# Fitting a minibinder to a helical face of a hemerythrin domain protein

The site on this hemerythrin domain-containing protein from Cohnella poses a problem of mixed chemistry. Its helices display leucine, isoleucine, alanine and tyrosine among amides and charges of both signs. A binder has to cover nonpolar surface while compensating any polar groups that it takes away from water.

Target sequence: MRTHVMEAIVPHSSDEAMQLLDRLMQAIDRLKAEHSRLSIALKRLYSDTCAVRGEENSYAINQLMIRLRSTVRQFKSQLASHSRWEESELIPLAVWYFGNDMDVFTLMEQEHVLAEHYIDAFLMQVDQPPERPIDHVEAQRLASYLLQAYAILTNHFKEEEDMLDAFADQSNGYGF

The starting design is a 63-residue minibinder with three helices: MTYIEAYMAAVDLLVEIADSLGLPDNEATAEFVSDQLRDAVRSGLDFSEEELRETFREFAAAQ

Here is the predicted structure of the unmutated complex.
Amino acid sequence: MRTHVMEAIVPHSSDEAMQLLDRLMQAIDRLKAEHSRLSIALKRLYSDTCAVRGEENSYAINQLMIRLRSTVRQFKSQLASHSRWEESELIPLAVWYFGNDMDVFTLMEQEHVLAEHYIDAFLMQVDQPPERPIDHVEAQRLASYLLQAYAILTNHFKEEEDMLDAFADQSNGYGF
Amino acid sequence: MTYIEAYMAAVDLLVEIADSLGLPDNEATAEFVSDQLRDAVRSGLDFSEEELRETFREFAAAQ
Repeated sequence: MRTHVMEAIVPHSSDEAMQLLDRLMQAIDRLKAEHSRLSIALKRLYSDTCAVRGEENSYAINQLMIRLRSTVRQFKSQLASHSRWEESELIPLAVWYFGNDMDVFTLMEQEHVLAEHYIDAFLMQVDQPPERPIDHVEAQRLASYLLQAYAILTNHFKEEEDMLDAFADQSNGYGF
Repeated sequence: MTYIEAYMAAVDLLVEIADSLGLPDNEATAEFVSDQLRDAVRSGLDFSEEELRETFREFAAAQ
């Protein structure tokens, strides 16, 4: 279950503030590392999606769907773990230190939820044994969920890193 | 219409337009779609569907 992470952080001493800043710097490094790994996994998901979309033979489509389903499940697990960490650790620290508009970070969290929603829409359809083999038209429709998730996540990773880099460039002069 | 509903509608529309034009399944197309989503979000999701379709037609013609 996903936890909303907009709880305020309030340090009570300069020592606490320094420790929180150190945690924030480490969290930003982790974010970039996790985004790099997720981007590799997301490109594999995209490649498998395109293989399904490019195939017209129903038997071949169904073989490719077995691989795609496995790729999507693995990616979903990675994304969910990343999203939980982001909401519980990164975002509260960033809000505390940068003093930002909470709406920006709320949107970032919602982008994970939206991407997962499209991923789950795909999985709901393919986790049921089909009454008949999936044809080209149905495969295109199912793959569209994954293209939507791909567009959201590609935008999200880049925007989040750009935003945190911009805030870091402006961070001198905040209290603590 | 809520911001989230507008966001989902924008994503759905962008993918639909790419499909309707038969854009190839490659990294250039995927990046273009994501860039259009980024532009839409930055504009507050205040965009014209017809202007988006024209932008995609221009991209398609350049491919």

All structures and binding outcomes here are computed predictions, not measurements. Each round makes one substitution in the current lead, the best design up to that point.

## The middle of the interface

Q: Round 1 is D12I, on binder helix 1, where D12 hydrogen bonds to target Y118 and Q148. Is the substitution predicted to be good or bad for binding?

A: Neither. Predicted binding is about the same, and the current lead keeps D12. Isoleucine gives up both hydrogen bonds and only grazes the two residues. This suggests that the bonds bring little net gain, perhaps because water can serve the same groups.

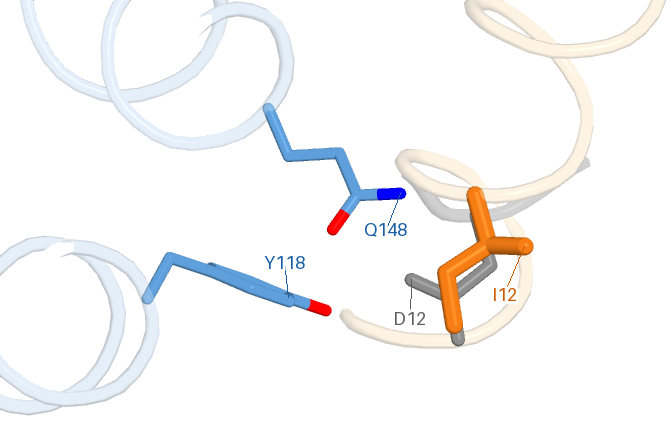
D12I beside target Y118 and Q148, with the old side chain in gray, the new one in orange and target residues in blue. In every panel, a dashed line is a polar contact in that particular model; the text follows the consensus of the predictions, so the two can differ.

Q: Round 2 is S34V, on binder helix 2. S34 hydrogen bonds to the target backbone at A151 and N155 and rests against T154. Is predicted binding diminished in this variant?

A: No, it is enhanced, and S34V enters the current lead. V34 sits against target A151, T154 and N155, so a compact nonpolar group probably suits this patch better than a hydroxyl does. Elsewhere, binder A30 loses contact with target Y150. Binder R38 loses its salt bridge to target D162, but also moves away from the like charge of K158.

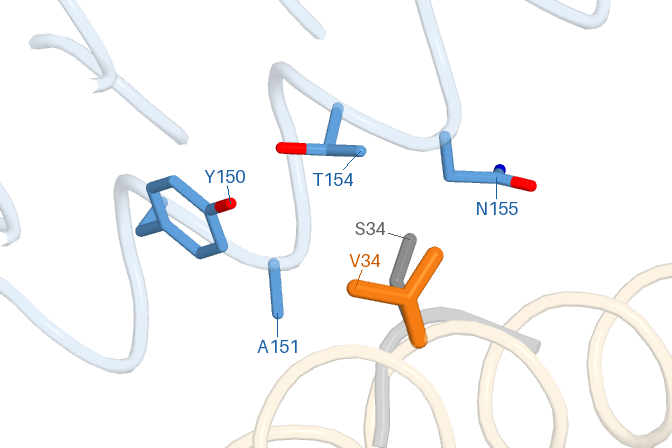
S34V with target Y150, A151, T154 and N155.

Q: Round 3 is L37M. Binder L37, a turn further along helix 2, lies against target A151 and I152. Is the variant expected to enhance binding?

A: No, it greatly reduces predicted binding, and L37 stays. The variant cannot be placed reliably on the target, so its contacts are unknown. Methionine is also nonpolar, but its longer, more flexible chain may fit this spot less well than branched leucine.

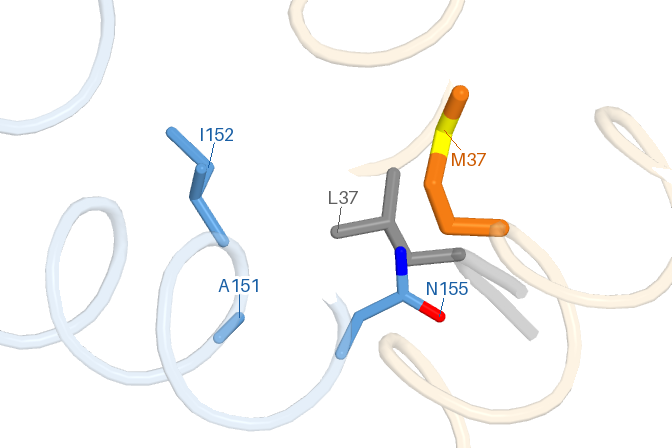
L37M with target A151, I152 and N155.

## The start of helix 1 and the face of helix 2

Q: Round 4 is Y3R, near the start of binder helix 1, where Y3 leans on target L107. If the budget covers only variants predicted to improve binding, does Y3R qualify?

A: It qualifies. Predicted binding goes up, and the current lead becomes Y3R+S34V. R3 keeps the contact with L107 and adds a salt bridge to target D103. The likely advantage is that arginine's hydrocarbon stem can cover the leucine while its charged tip reaches the acid. Binder V11 also gains contact with target Y118, and binder R38 is again close to target K158.

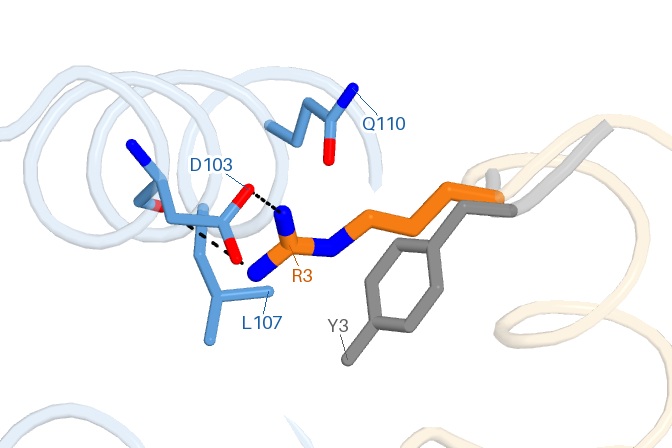
Y3R with target D103, L107 and Q110.

Q: Round 5 is L37Y, replacing the binder leucine that touches target A151 and I152. Claim: the variant and the current lead are predicted to bind about equally. True or false?

A: False. The variant is predicted to bind far worse and is dropped. No dependable bound arrangement emerges. Tyrosine may be too bulky or too polar here, and together with L37M, this points to a need for leucine's particular shape.

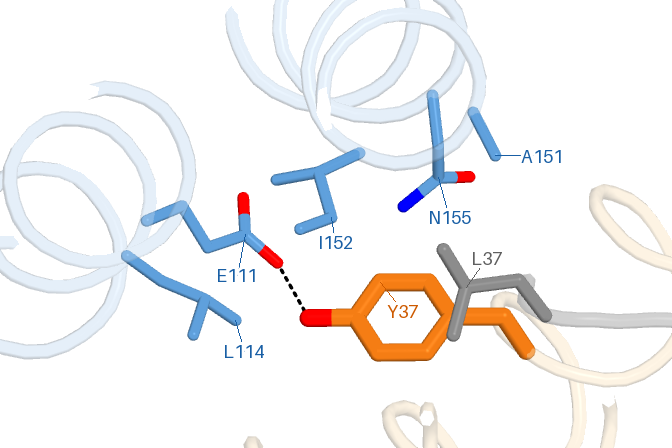
L37Y with target E111, L114, A151, I152 and N155.

## Helix 3 and the length of helix 1

Q: Round 6 is E58R, on binder helix 3, where E58 has no lasting contact with the target. What is the call: keep, cut or indifferent?

A: Indifferent. Predicted binding is flat, so the current lead retains E58. Arginine finds no consistent partner on the target either, which probably explains why reversing the charge matters so little.

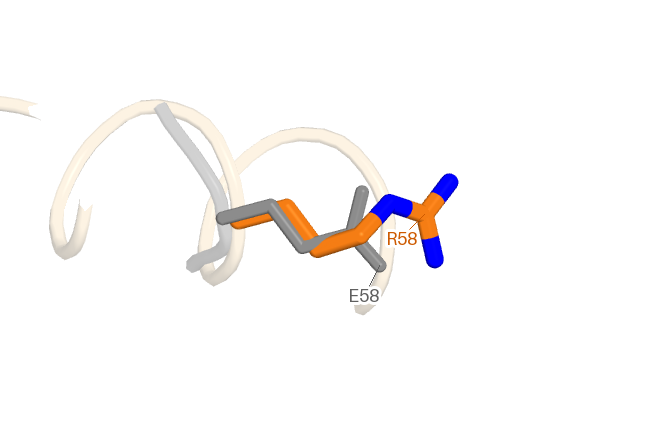
E58R, with no target residue near enough to be drawn.

Q: Round 7 is D19E. Binder D19, on helix 1, forms a salt bridge with target R53. Good or bad for predicted binding?

A: Bad, by a wide margin, and D19 stays. The variant's position on the target is uncertain. Glutamate keeps the negative charge but carries it one carbon further out, so the pairing with R53 may depend on reach as well as charge.

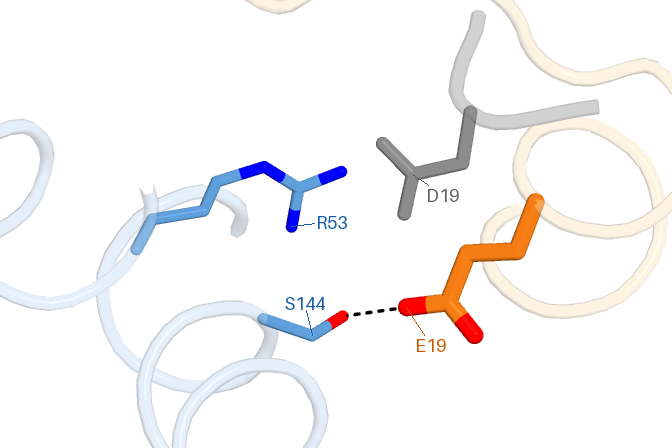
D19E with target R53 and S144.

Q: Round 8 is Y7R. In the current lead, Y7 on helix 1 lies against target L107, E111, L114 and I152 and hydrogen bonds to E111. Is modelled binding diminished in this variant?

A: Yes, sharply, and Y7 is retained. The prediction offers no trustworthy set of new contacts. Arginine could in principle pair with E111, but it probably cannot replace a broad aromatic ring among the nonpolar side chains.

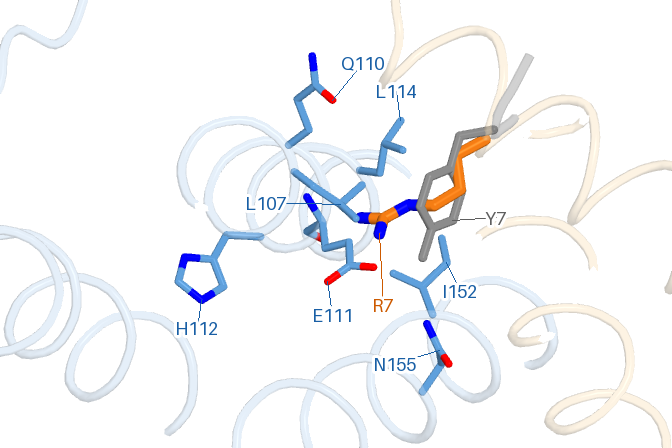
Y7R overlaid on the earlier design's pose, with target L107, Q110, E111, L114 and I152 among the residues drawn.

Q: Round 9 is V11E. Binder V11, on helix 1, nestles among target Y118, Q148 and I152. Does the variant enhance predicted binding?

A: No, it reduces it severely, and V11 stays. The variant settles into no clear binding position. A plausible cause is the cost of stripping water from a carboxylate where none of those three neighbors offers a positive charge.

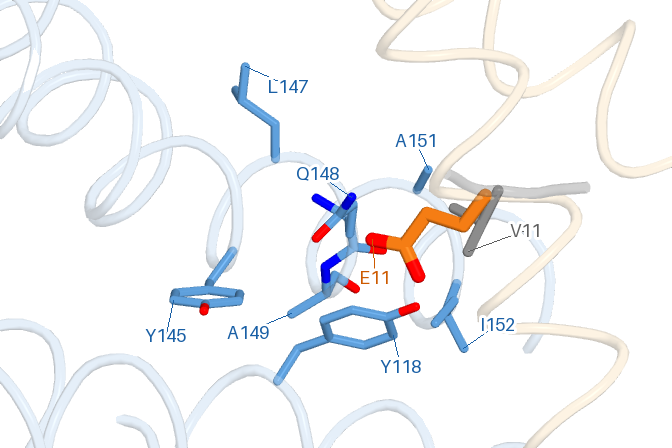
V11E overlaid on the earlier design's pose, with target residues including Y118, L147, Q148, A151 and I152.

Q: Round 10 is R3A. Binder R3 forms a salt bridge with target D103 and covers L107. Does R3A earn a place in a budget reserved for predicted improvements?

A: It does not. Predicted binding falls steeply, and R3 remains. The complex is too uncertain to read contacts from, but alanine has no charge for D103 and is probably too short to cover L107 as arginine and tyrosine do.

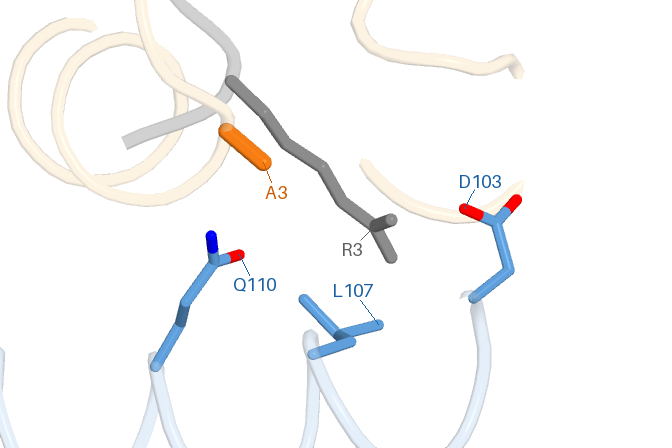
R3A overlaid on the earlier design's pose, with target D103, L107 and Q110.

## In and around the edges of the interface

Q: Round 11 is A40V, on binder helix 2, where A40 makes no persistent target contact. True or false: the variant and the current lead are expected to bind about equally?

A: False. The variant is predicted to bind better, and the current lead becomes Y3R+S34V+A40V. V40 makes no persistent target contact either, so its contacts do not explain the gain. Better packing within the binder is one untested possibility.

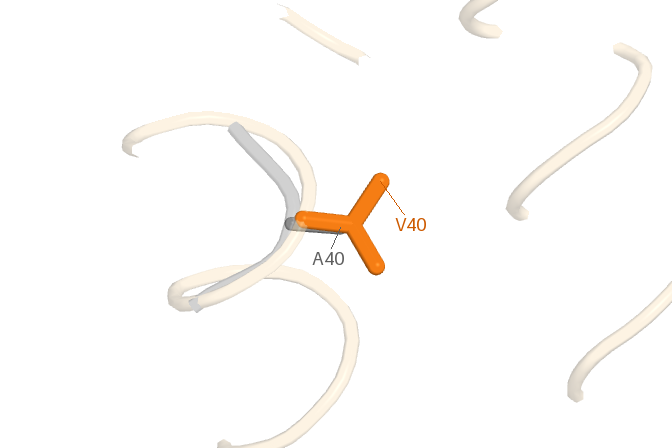
A40V, with no target residue close enough to show.

Q: Round 12 is R3Q. Binder R3 now hydrogen bonds to target Q110, besides pairing with D103 and resting on L107. Keep, cut or indifferent?

A: Cut, because predicted binding worsens greatly. Glutamine loses the salt bridge and only brushes L107 and Q110. Arginine thus fares better than tyrosine, alanine and glutamine here, most likely because it alone combines long reach with a positive charge.

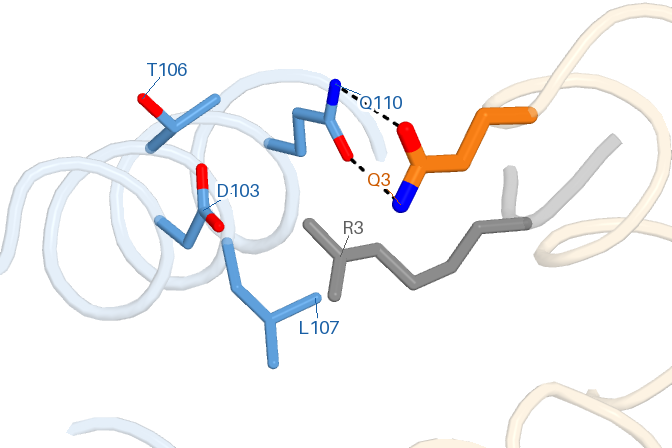
R3Q with target D103, T106, L107 and Q110.

Q: Round 13 is R42Q. Binder R42, on helix 2, forms a salt bridge with target E159. Is the substitution good or bad for computed binding?

A: Bad, though the predicted loss is smaller than for R3Q, and R42 stays. Q42 still reaches E159, now through a hydrogen bond. A neutral partner seems to replace only part of the attraction between opposite charges.

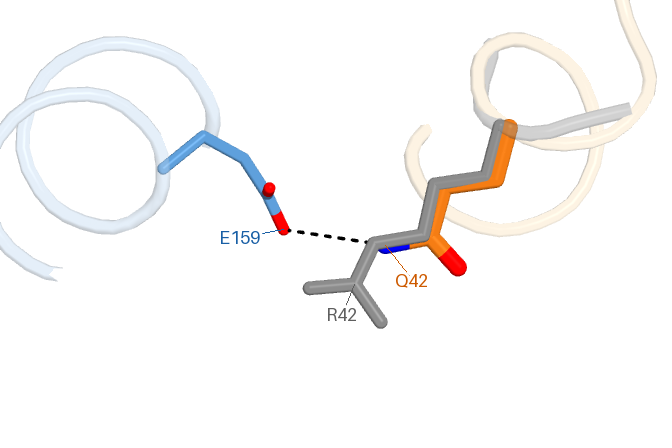
R42Q with target E159.

Q: Round 14 is I4V. Binder I4, on helix 1, presses against target Q110 and L114. Is binding expected to be diminished in this variant?

A: Yes, predicted binding is much diminished, and I4 is kept. The variant has no reliable placement on the target. Valine is only one carbon smaller, so that carbon may be needed for close packing, although the contacts do not explain so large a loss.

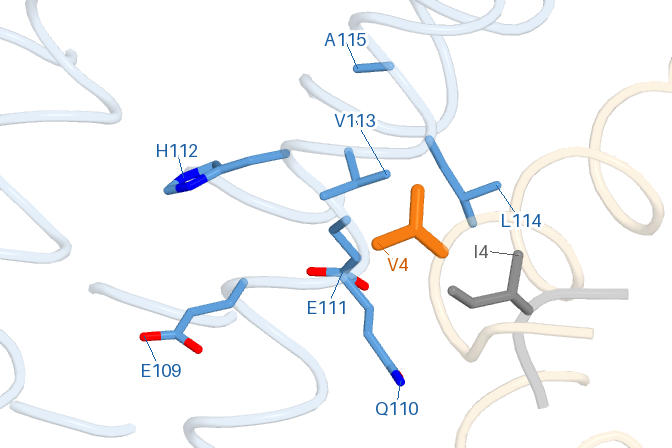
I4V overlaid on the earlier design's pose, with target residues E109 through A115.

Q: Round 15 is D19L, replacing the binder aspartate that pairs with target R53. Is this variant predicted to enhance binding?

A: No, predicted binding is far weaker, and D19 stays. Where the variant sits is unresolved, but leucine cannot form a salt bridge. Read alongside D19E, the result suggests that this position needs both a negative charge and a short side chain.

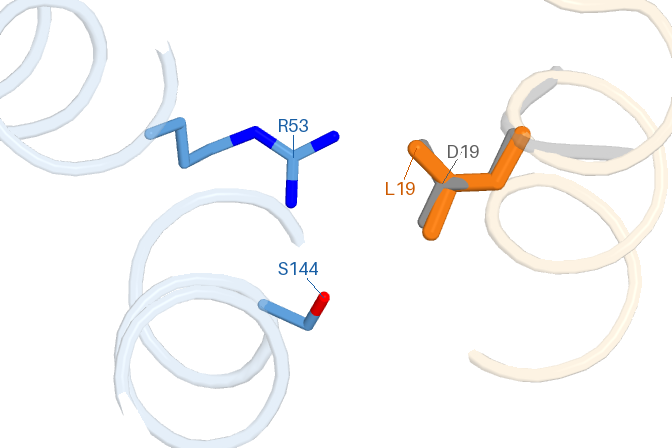
D19L overlaid on the earlier design's pose, with target R53 and S144.

Q: Round 16 is T55I, on binder helix 3, where T55 has no regular contact with the target. With room only for variants that improve predicted binding, does T55I qualify?

A: It does not. Predicted binding drops a long way, and T55 is retained. No convincing bound arrangement appears, and interface contacts do not account for the loss. The substitution might disturb the binder's own fold.

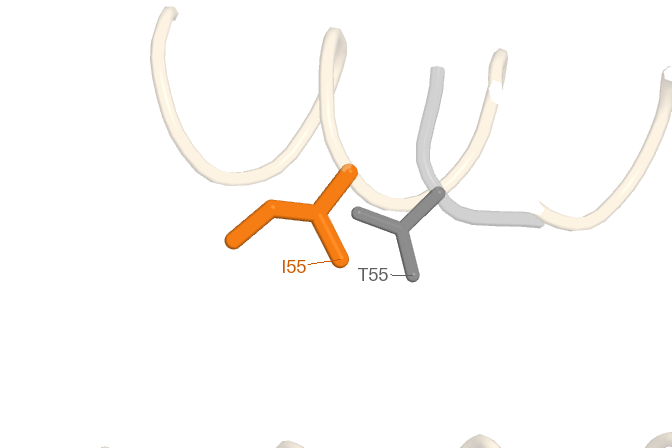
T55I, with no target residue within drawing range.

## What this target wants from a binder

The best design overall is Y3R+S34V+A40V. It is predicted to bind far better than the starting design, and its interface is modelled with confidence.

Its sequence: MTRIEAYMAAVDLLVEIADSLGLPDNEATAEFVVDQLRDVVRSGLDFSEEELRETFREFAAAQ

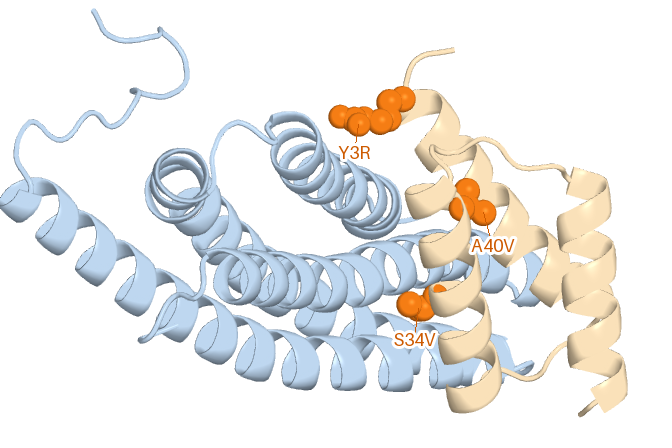
The whole final complex, with the target in pale blue, the binder in pale orange and the side chains of Y3R, S34V and A40V as orange spheres.

The predictions favor a closely fitted, largely nonpolar center. On binder helix 1, that means isoleucine at position 4 against target Q110 and L114, tyrosine at 7 across L107, E111 and L114, and valine at 11 among Y118, Q148 and I152. On helix 2, it means valine at 34 against target A151, T154 and N155, and leucine at 37 against A151 and I152.

Around that center, they favor complementary charges with suitable reach: binder R3 for target D103, binder D19 for target R53, and binder R42 for target E159. Valine at binder position 40 is also favored, for reasons the contacts leave open, while D12I and E58R make little predicted difference.

The predictions argue against placing a charge at binder position 7 or 11, or removing any of those three salt bridges. They also counsel care with substitutions that look mild, since I4V, D19E and L37M each bring a large predicted loss, as does T55I away from the contact surface.